Side-chain swaps in a nanobody designed against a Nudix hydrolase domain

An arginine stands among glutamates on a helix of the target, a positive charge in a largely acidic patch. The target is a Nudix hydrolase domain-containing protein from Pseudomonadota, and the binder is a 118-residue nanobody. All structures here are computed, and whether a swap strengthens, weakens or preserves binding is likewise calculated rather than measured.

Target sequence: MSVDKACPVVLRRREILEILAFEHPLAGLQLVKGSVEPGEPTDVAAARELFEEAGIQGTAVRALGTWRAPATGHLWAFHECHVAQPLPETWVHHAEDDGGHEFRFFWHPLMSEPGAAWHQLFKDALGFIRLSLATPD

Starting nanobody: EVQLVESGGGLVQPGGSLRLSCTASGMTSRIVRMGWYRQAPGNQRELAATILSGGVTNYADSVKGRFTISRDKNTVYLQMNSLKPEDTAVYYCHLKKRVTGLEKASYWGQGTQVTVSS

Predicted complex (target, then binder):
Amino acid sequence: MSVDKACPVVLRRREILEILAFEHPLAGLQLVKGSVEPGEPTDVAAARELFEEAGIQGTAVRALGTWRAPATGHLWAFHECHVAQPLPETWVHHAEDDGGHEFRFFWHPLMSEPGAAWHQLFKDALGFIRLSLATPD
Amino acid sequence: EVQLVESGGGLVQPGGSLRLSCTASGMTSRIVRMGWYRQAPGNQRELAATILSGGVTNYADSVKGRFTISRDKNTVYLQMNSLKPEDTAVYYCHLKKRVTGLEKASYWGQGTQVTVSS
């Protein structure tokens, strides 16, 4: 059983618990995720994807479990990641590829229902994350 | 569609050097990273080196200081110095690119054999 994707979960608490998300200019609101590479531990993959997609250094600190995405059949591993430095309320990460887009990062209230701008894949992923964080250790 | 063609493998004595190259052709826009993985007989494929499109490099601990990855447009190189018998493996070129606003895809070369033996 191999994990296909790693998803770094970056949380903060203001008045309420919030999760880091971003807007893709063409595909809408998403969470950071990406493929686990050959031989790569999933916690390492989560931190690597956080750096590659958001430009921030984080450390995976807690496994939140695995989830099989219904639409694709891919197995995702979720890892809570801590970032030592404070992060802004919003920022833009410039993807440094030949046709790169600017990813606009923002904080989503974790318990709020994701609106129509969220792709269904990530609405479902948020559902799993909420369930995982609600489950006693 | 992306095609990757590796070259530069071969037989070399311990302490020797080789330079691998890999050229990508086809739909090569929006490359996130290129790199080299290796697989010895009986082992899983594992990372040797990667280079992000912004130039940031990453190396496996076992090759740090001996291998250098570089990229010129659609060609990635791996300079392998101070080669050891444990570096013997098939080396695969890897390319990761964005294909949609939701997905990235990986492409692999067919591999080139590197053998380090007395």

Numbering runs sequentially along each chain and follows no antibody scheme. The target's arginine is Arg48, with Glu37, Glu49, Glu52 and Glu53 nearby. The site also includes an acidic loop from Ala95 to His101 and a less polar region around Leu26, Ala27 and Phe122. Each variant is built on the running best, initially the starting nanobody, and compared with it.

The first variant combines L52P in CDR2 with G101F in CDR3, and is predicted to underperform the running best by a wide margin. Originally, binder Leu52 rests against target Glu52, and the backbone of binder Gly101 hydrogen-bonds to target Gln30. The variant yields no reliable model of the complex. Proline may distort CDR2, or phenylalanine may be too bulky for the glycine's place, but the two effects cannot be separated.

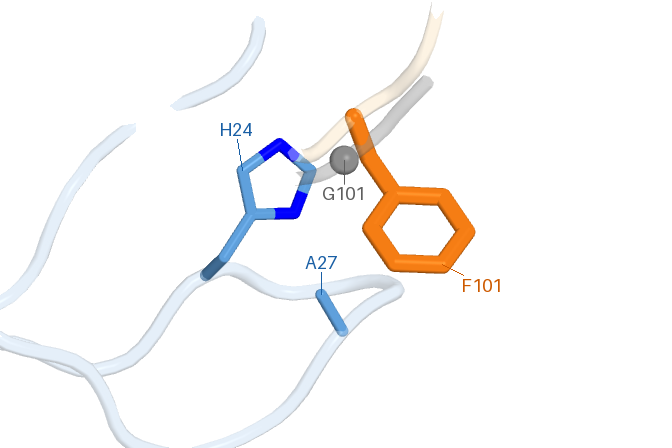
The G101F swap near target His24 and Ala27, with the old side chain in gray, the new one in orange and target residues in blue. These views use one predicted model apiece and draw its polar contacts as dashes; the text counts only contacts that most of the models share.

The pairing of S53R in CDR2 and K96R in CDR3 is classed as strongly affinity-reducing in the prediction. In the running best, binder Ser53 touches target Asp97, while binder Lys96 forms salt bridges with target Glu37 and Glu49, close to Arg48. Arginines might seem suited to these acidic surroundings, yet the variant cannot be placed on the target with confidence, so there are no new contacts to interpret.

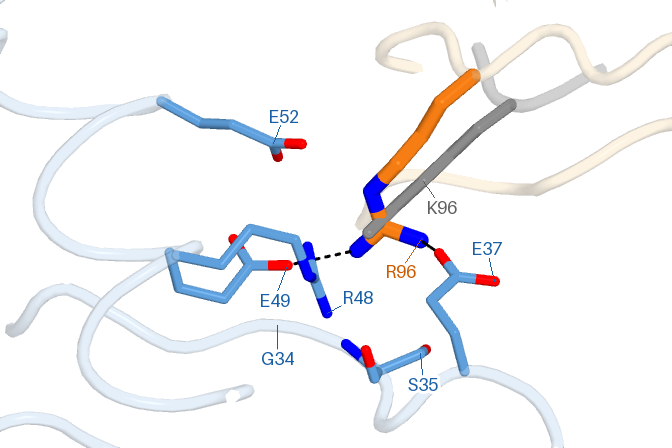
The K96R swap with target Glu37, Arg48, Glu49 and Glu52.

Against the target, the variant with L52W and L102I is predicted to perform on par with the running best. Binder Trp52 reaches target Arg48 and Phe51 and hydrogen-bonds to Glu52, which also gains salt bridges from binder Lys96 and Lys104. In CDR3, Ile102 keeps the leucine's backbone bond to target Lys33 and its packing on His119 and Phe122, but loses Ala27 and Gln30. Gains and losses may cancel, and neither swap is kept.

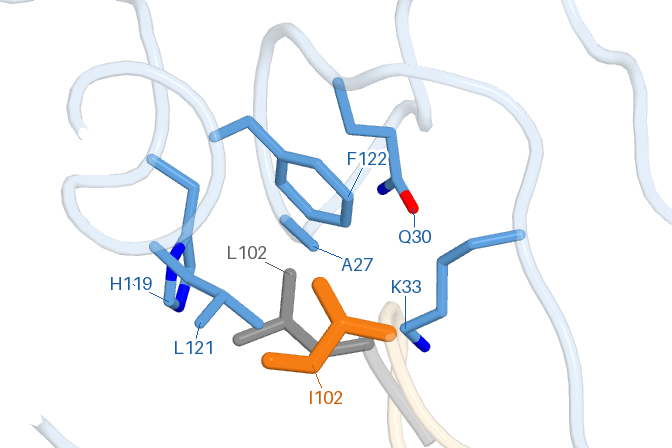
The L102I swap with target Ala27, Gln30, Lys33, His119 and Phe122.

For this binder, R30K in CDR1 together with G101E is expected to hinder binding severely. Binder Arg30 lies against target Gly99, whereas the lysine only grazes that loop. Binder Glu101 reaches target His24, Leu26 and Ala27, but the backbone bond to Gln30 disappears. Placing a carboxylate against a mostly nonpolar surface is a plausible cost.

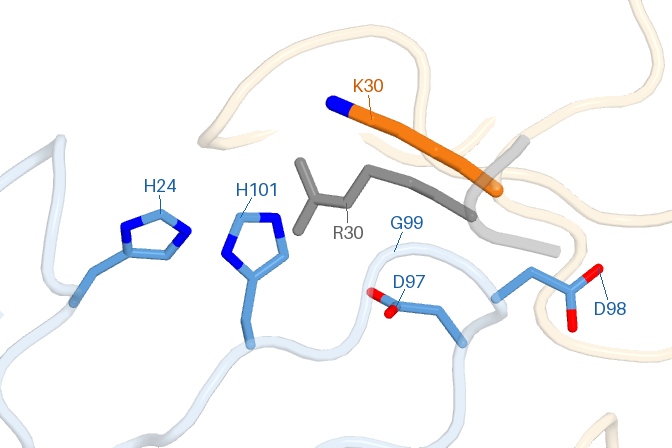
The R30K swap with target Asp97, Asp98, Gly99 and His101.

Once V56I in CDR2 and R98Q in CDR3 are made, the binder is predicted to grip the target far more loosely than the running best does. Binder Val56 only brushes target Phe51, but binder Arg98 pairs with target Glu53 and Asp97 and lies on Phe103. No dependable binding pose emerges. Neutral glutamine cannot form salt bridges, which makes it the likelier cause.

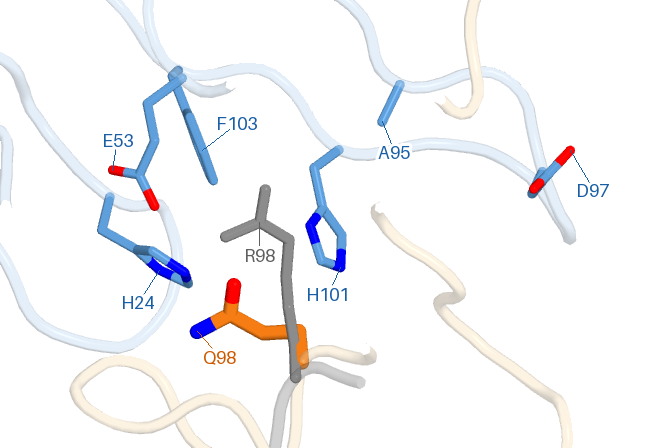
The R98Q swap with target Glu53, Asp97 and Phe103.

With R33K in CDR1 and G101P, the binder is predicted to outperform the running best. Binder Lys33 keeps the arginine's salt bridges to target Glu37 and Glu52, still near Arg48, and adds packing on Glu52. Binder Pro101 covers target His24, Leu26 and Ala27 while retaining the backbone bond to Gln30. Unlike glutamate, its compact, uncharged ring appears to suit this surface, and it may also stiffen the loop. Both swaps are carried forward in the new running best.

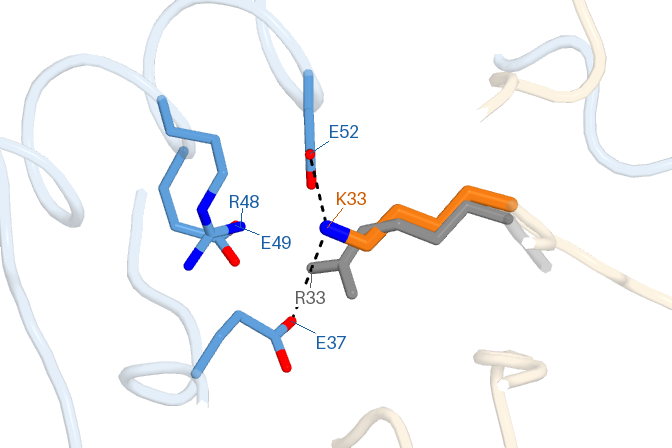
The R33K swap with target Glu37, Arg48, Glu49 and Glu52.

The reversal K33R, combined with V56S, is computed to be strongly affinity-reducing. Binder Arg33 keeps the salt bridges but packs on target Glu37 instead of Glu52, and binder Ser56 still touches target Phe51, as the valine does. Elsewhere, binder Arg30 leaves target Gly99, and framework Arg71 loses a salt bridge to target Asp98. The local changes look too small to explain so large a drop.

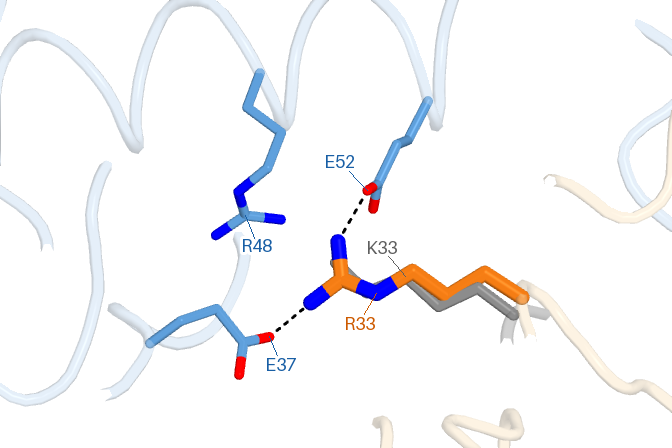
The K33R swap with target Glu37, Arg48 and Glu52.

The variant carrying I31P in CDR1 and K104R in CDR3 is predicted to perform much worse than the running best. Binder residue 31 barely reaches the acidic loop in either form. Binder Lys104 links target Glu49 and Glu53, whereas the arginine trades Glu49 for Asp97. Binder Arg30 and Arg71 also lose contacts with the acidic loop. Either a redirected charge or a proline that reshapes CDR1 could be responsible.

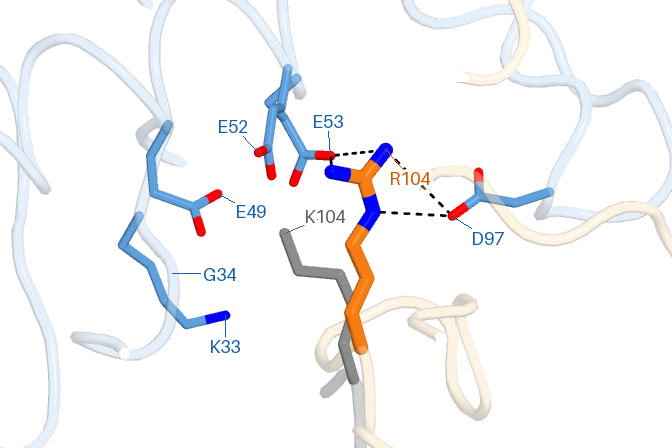
The K104R swap with target Glu49, Glu52, Glu53 and Asp97.

Pairing K33R with S106D in CDR3 is expected to hinder binding greatly. Binder Arg33 again shifts its packing from target Glu52 to Glu37. Binder Ser106 scarcely touches that same Glu37, and aspartate brings a like charge close to it. Binder Leu102 also loses target Phe122. Repulsion may contribute, but the arginine now recurs with a different partner swap and is suspect too.

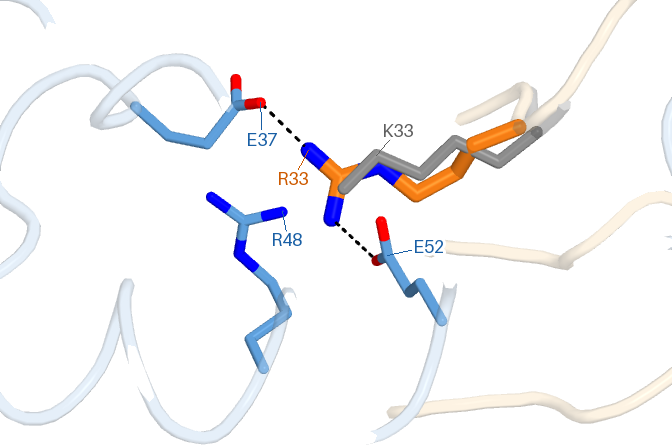
The K33R swap, here from the S106D variant, with target Glu37, Arg48 and Glu52.

After S53A and K104P, the modelled binder holds the target much more loosely than the running best does. Binder Ala53 gives up the serine's contact with target Asp97, and Pro104 forfeits the lysine's salt bridges to target Glu49 and Glu53. Binder Lys96 picks up target Glu52 and Glu53, apparently without making up the loss. Both replacements of Lys104 abandon target Glu49, suggesting that this pairing matters.

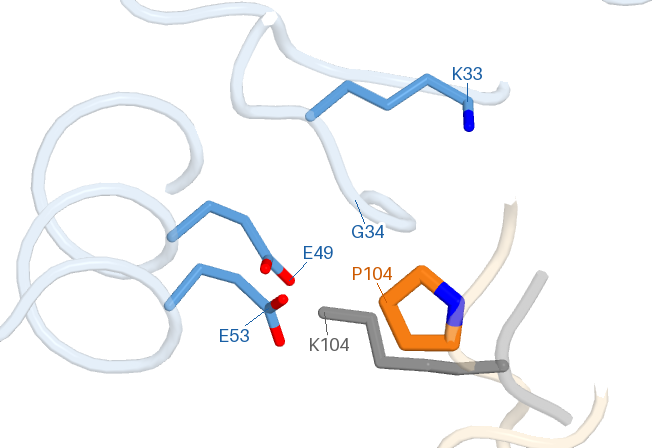
The K104P swap with target Lys33, Glu49 and Glu53.

With L52K and the CDR3 swap E103Y, the binder is predicted to fall far short of the running best. The swaps remove binder Leu52, which packs on target Glu52, and binder Glu103, which pairs with target Lys5. No convincing complex is found. Losing that charge pair may be costly, and position 52 may prefer a large hydrophobic side chain, as the tolerated tryptophan suggests.

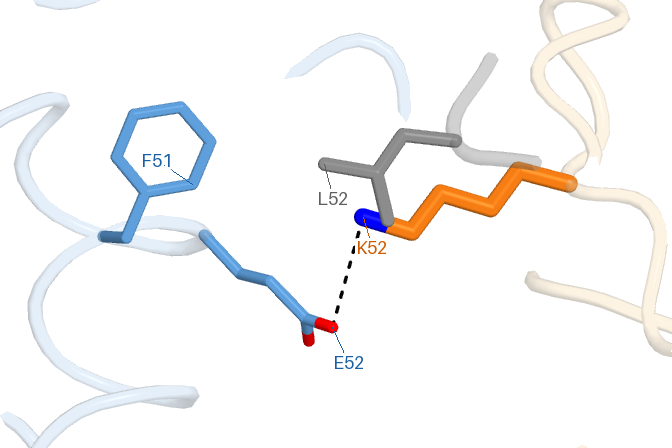
The L52K swap with target Phe51 and Glu52.

The combination of P101G and S106N is classed as affinity-reducing by the calculation. Binder Gly101 keeps the backbone bond to target Gln30 but gives up the proline's contacts with His24, Leu26 and Ala27. Residue 106 remains peripheral, and binder Lys96 exchanges target Glu37 for Glu52. The result supports a contribution from the proline's packing, though it does not isolate it.

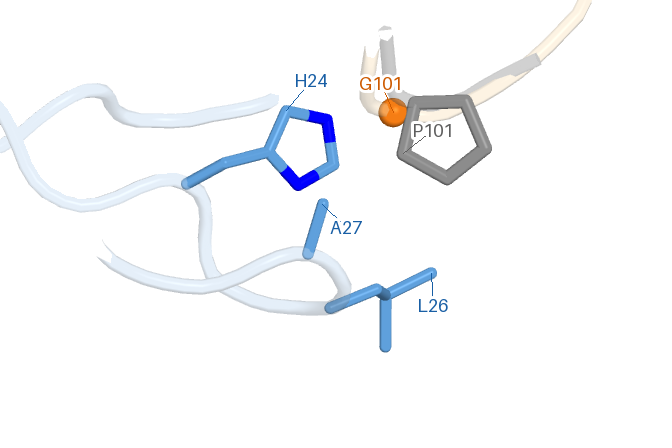
The P101G swap with target His24, Leu26 and Ala27.

Against the target, the variant with S29K and R30E, both in CDR1, is predicted to perform better than the running best. Binder Lys29 only skims target Asp97 and Asp98, where the serine makes no lasting contact. Binder Glu30 surrenders the arginine's salt bridge to target Asp97 and hydrogen bond to His101, and even sits near the like charge of Glu96. However, its backbone now bonds to that of target Asp98, and it packs on Gly99 and Gly100. The backbone of binder Ile31 also bonds to target Asp97, and binder Ser53 bonds to the backbone of target Ala95. This closer fit to the loop may outweigh the poorer charge match. Both swaps join the running best.

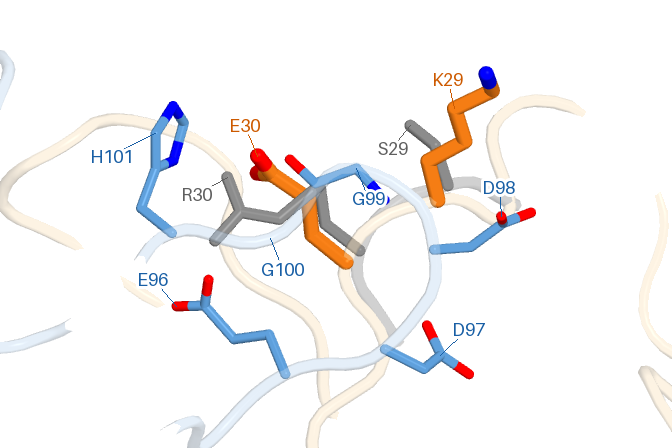
The R30E and S29K swaps with the target loop from Glu96 to His101.

On this new background, S53R with K96R is expected to hinder binding sharply. Binder Arg53 leaves target Ala95 and Asp97 for the backbone of Glu52 and a salt bridge with Glu53. Binder Arg96 preserves the lysine's salt bridges, remains near target Arg48 and adds a bond to the backbone of Ser35. Meanwhile, binder Glu30 and Ile31 lose their bonds to the backbone of the acidic loop, which may cost more than the new contacts return.

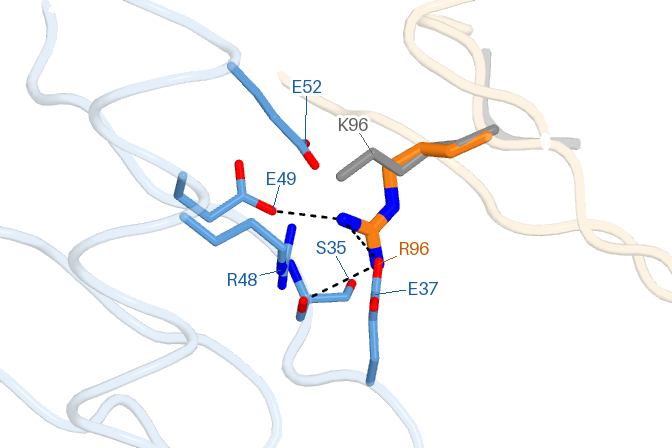
The K96R swap with target Ser35, Glu37, Arg48, Glu49 and Glu52.

When S53R is instead made with E103D, the predicted grip is about as tight as that of the running best. Binder Arg53 now lies along target His94 to Asp97, bonding to the backbone of His94 and Glu96. Binder Asp103 keeps the glutamate's salt bridges to target Lys5 and Lys33. Arginine is thus tolerated at 53 here, which points to K96R, or the combination, as the earlier liability. The running best is unchanged.

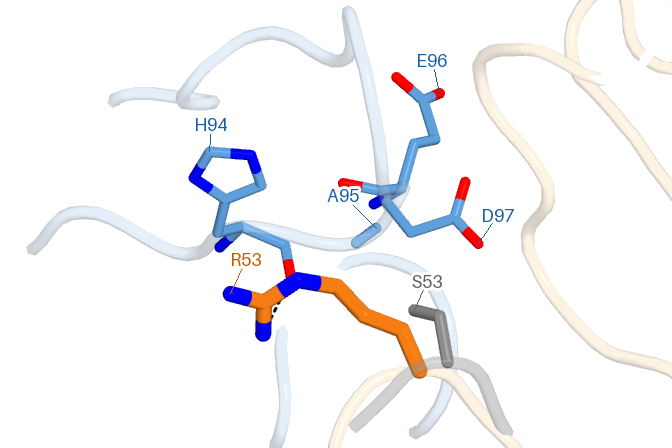
The S53R swap with target His94, Ala95, Glu96 and Asp97.

With E30G and K33R, the binder is predicted to underperform the running best heavily. Binder Gly30 retains the backbone bond to target Asp98 but no longer packs on Gly99 and Gly100, so that bond alone seems insufficient. Binder Arg33 again loses the lysine's packing on target Glu52. Every return to arginine accompanies a large predicted loss, perhaps because its broad tip fits less well beside target Arg48, although it is never tested alone.

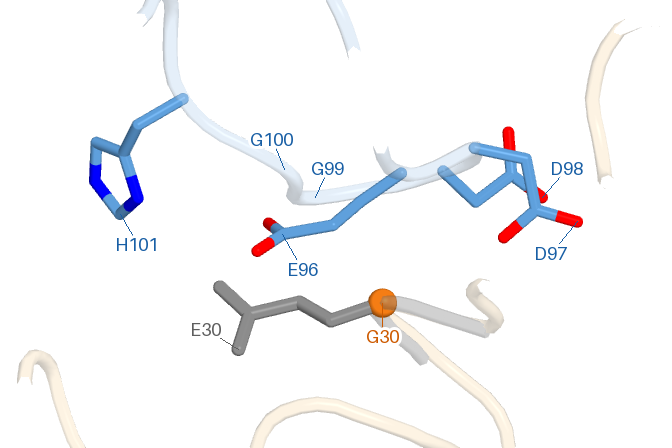
The E30G swap with target Asp98, Gly99 and Gly100.

The variant with S53D and L102F is computed to be strongly affinity-reducing. Binder Phe102 keeps the leucine's contacts and adds target Phe122. Binder Asp53 stays against target Ala95 and Asp97, moving its hydrogen bond from the backbone of Ala95 to that of Glu96. Binder Glu30 loses its backbone bond to target Asp98 and its packing on Gly100. An added negative charge may unsettle the acidic loop, though a cost from the larger ring cannot be excluded.

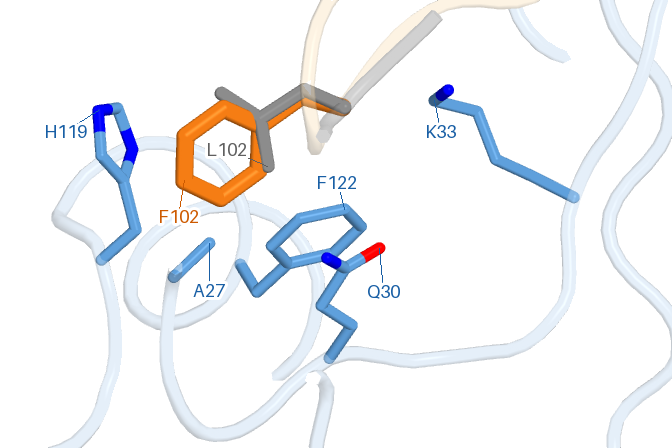
The L102F swap with target Ala27, Gln30, Lys33, His119 and Phe122.

The best design overall carries S29K, R30E, R33K and G101P. It is predicted to bind far better than the starting nanobody, and its interface is modelled with confidence.

Final nanobody: EVQLVESGGGLVQPGGSLRLSCTASGMTKEIVKMGWYRQAPGNQRELAATILSGGVTNYADSVKGRFTISRDKNTVYLQMNSLKPEDTAVYYCHLKKRVTPLEKASYWGQGTQVTVSS

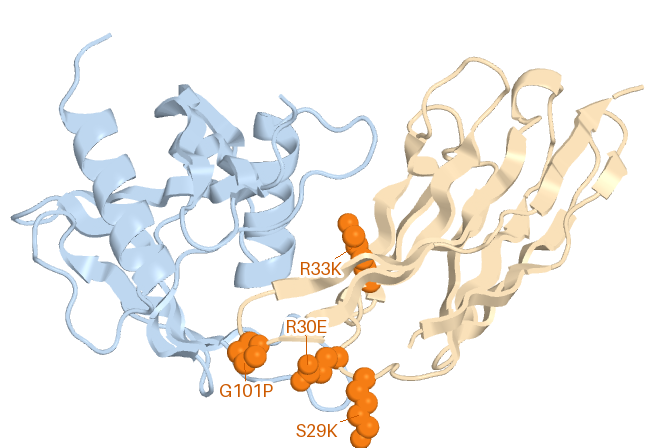
The final complex, with the target in pale blue, the binder in pale orange and the side chains that differ from the start as orange spheres.

For this target, the predictions favor lysines at binder positions 33, 96 and 104 to meet the glutamates around target Arg48, with binder Arg98 reaching target Glu53 and Glu96. They favor proline at 101 against target His24, Leu26 and Ala27, an aliphatic side chain at 102, and an acid at 103 facing target Lys5 and Lys33. Position 52 suits a large hydrophobic residue beside target Phe51. Along the target's acidic loop, the preferred arrangement has binder Lys29 and Glu30, backbone bonds from residues 30 and 31, and serine or possibly arginine at 53.

Since swaps come in pairs, the cautions are inferences. The predictions disfavor arginine in place of the lysines at 33, 96 and 104, and removal of the charge at 98, 103 or 104. They also weigh against new acids at 53 or 106, phenylalanine or glutamate at 101, and changes that pull CDR1 off the acidic loop.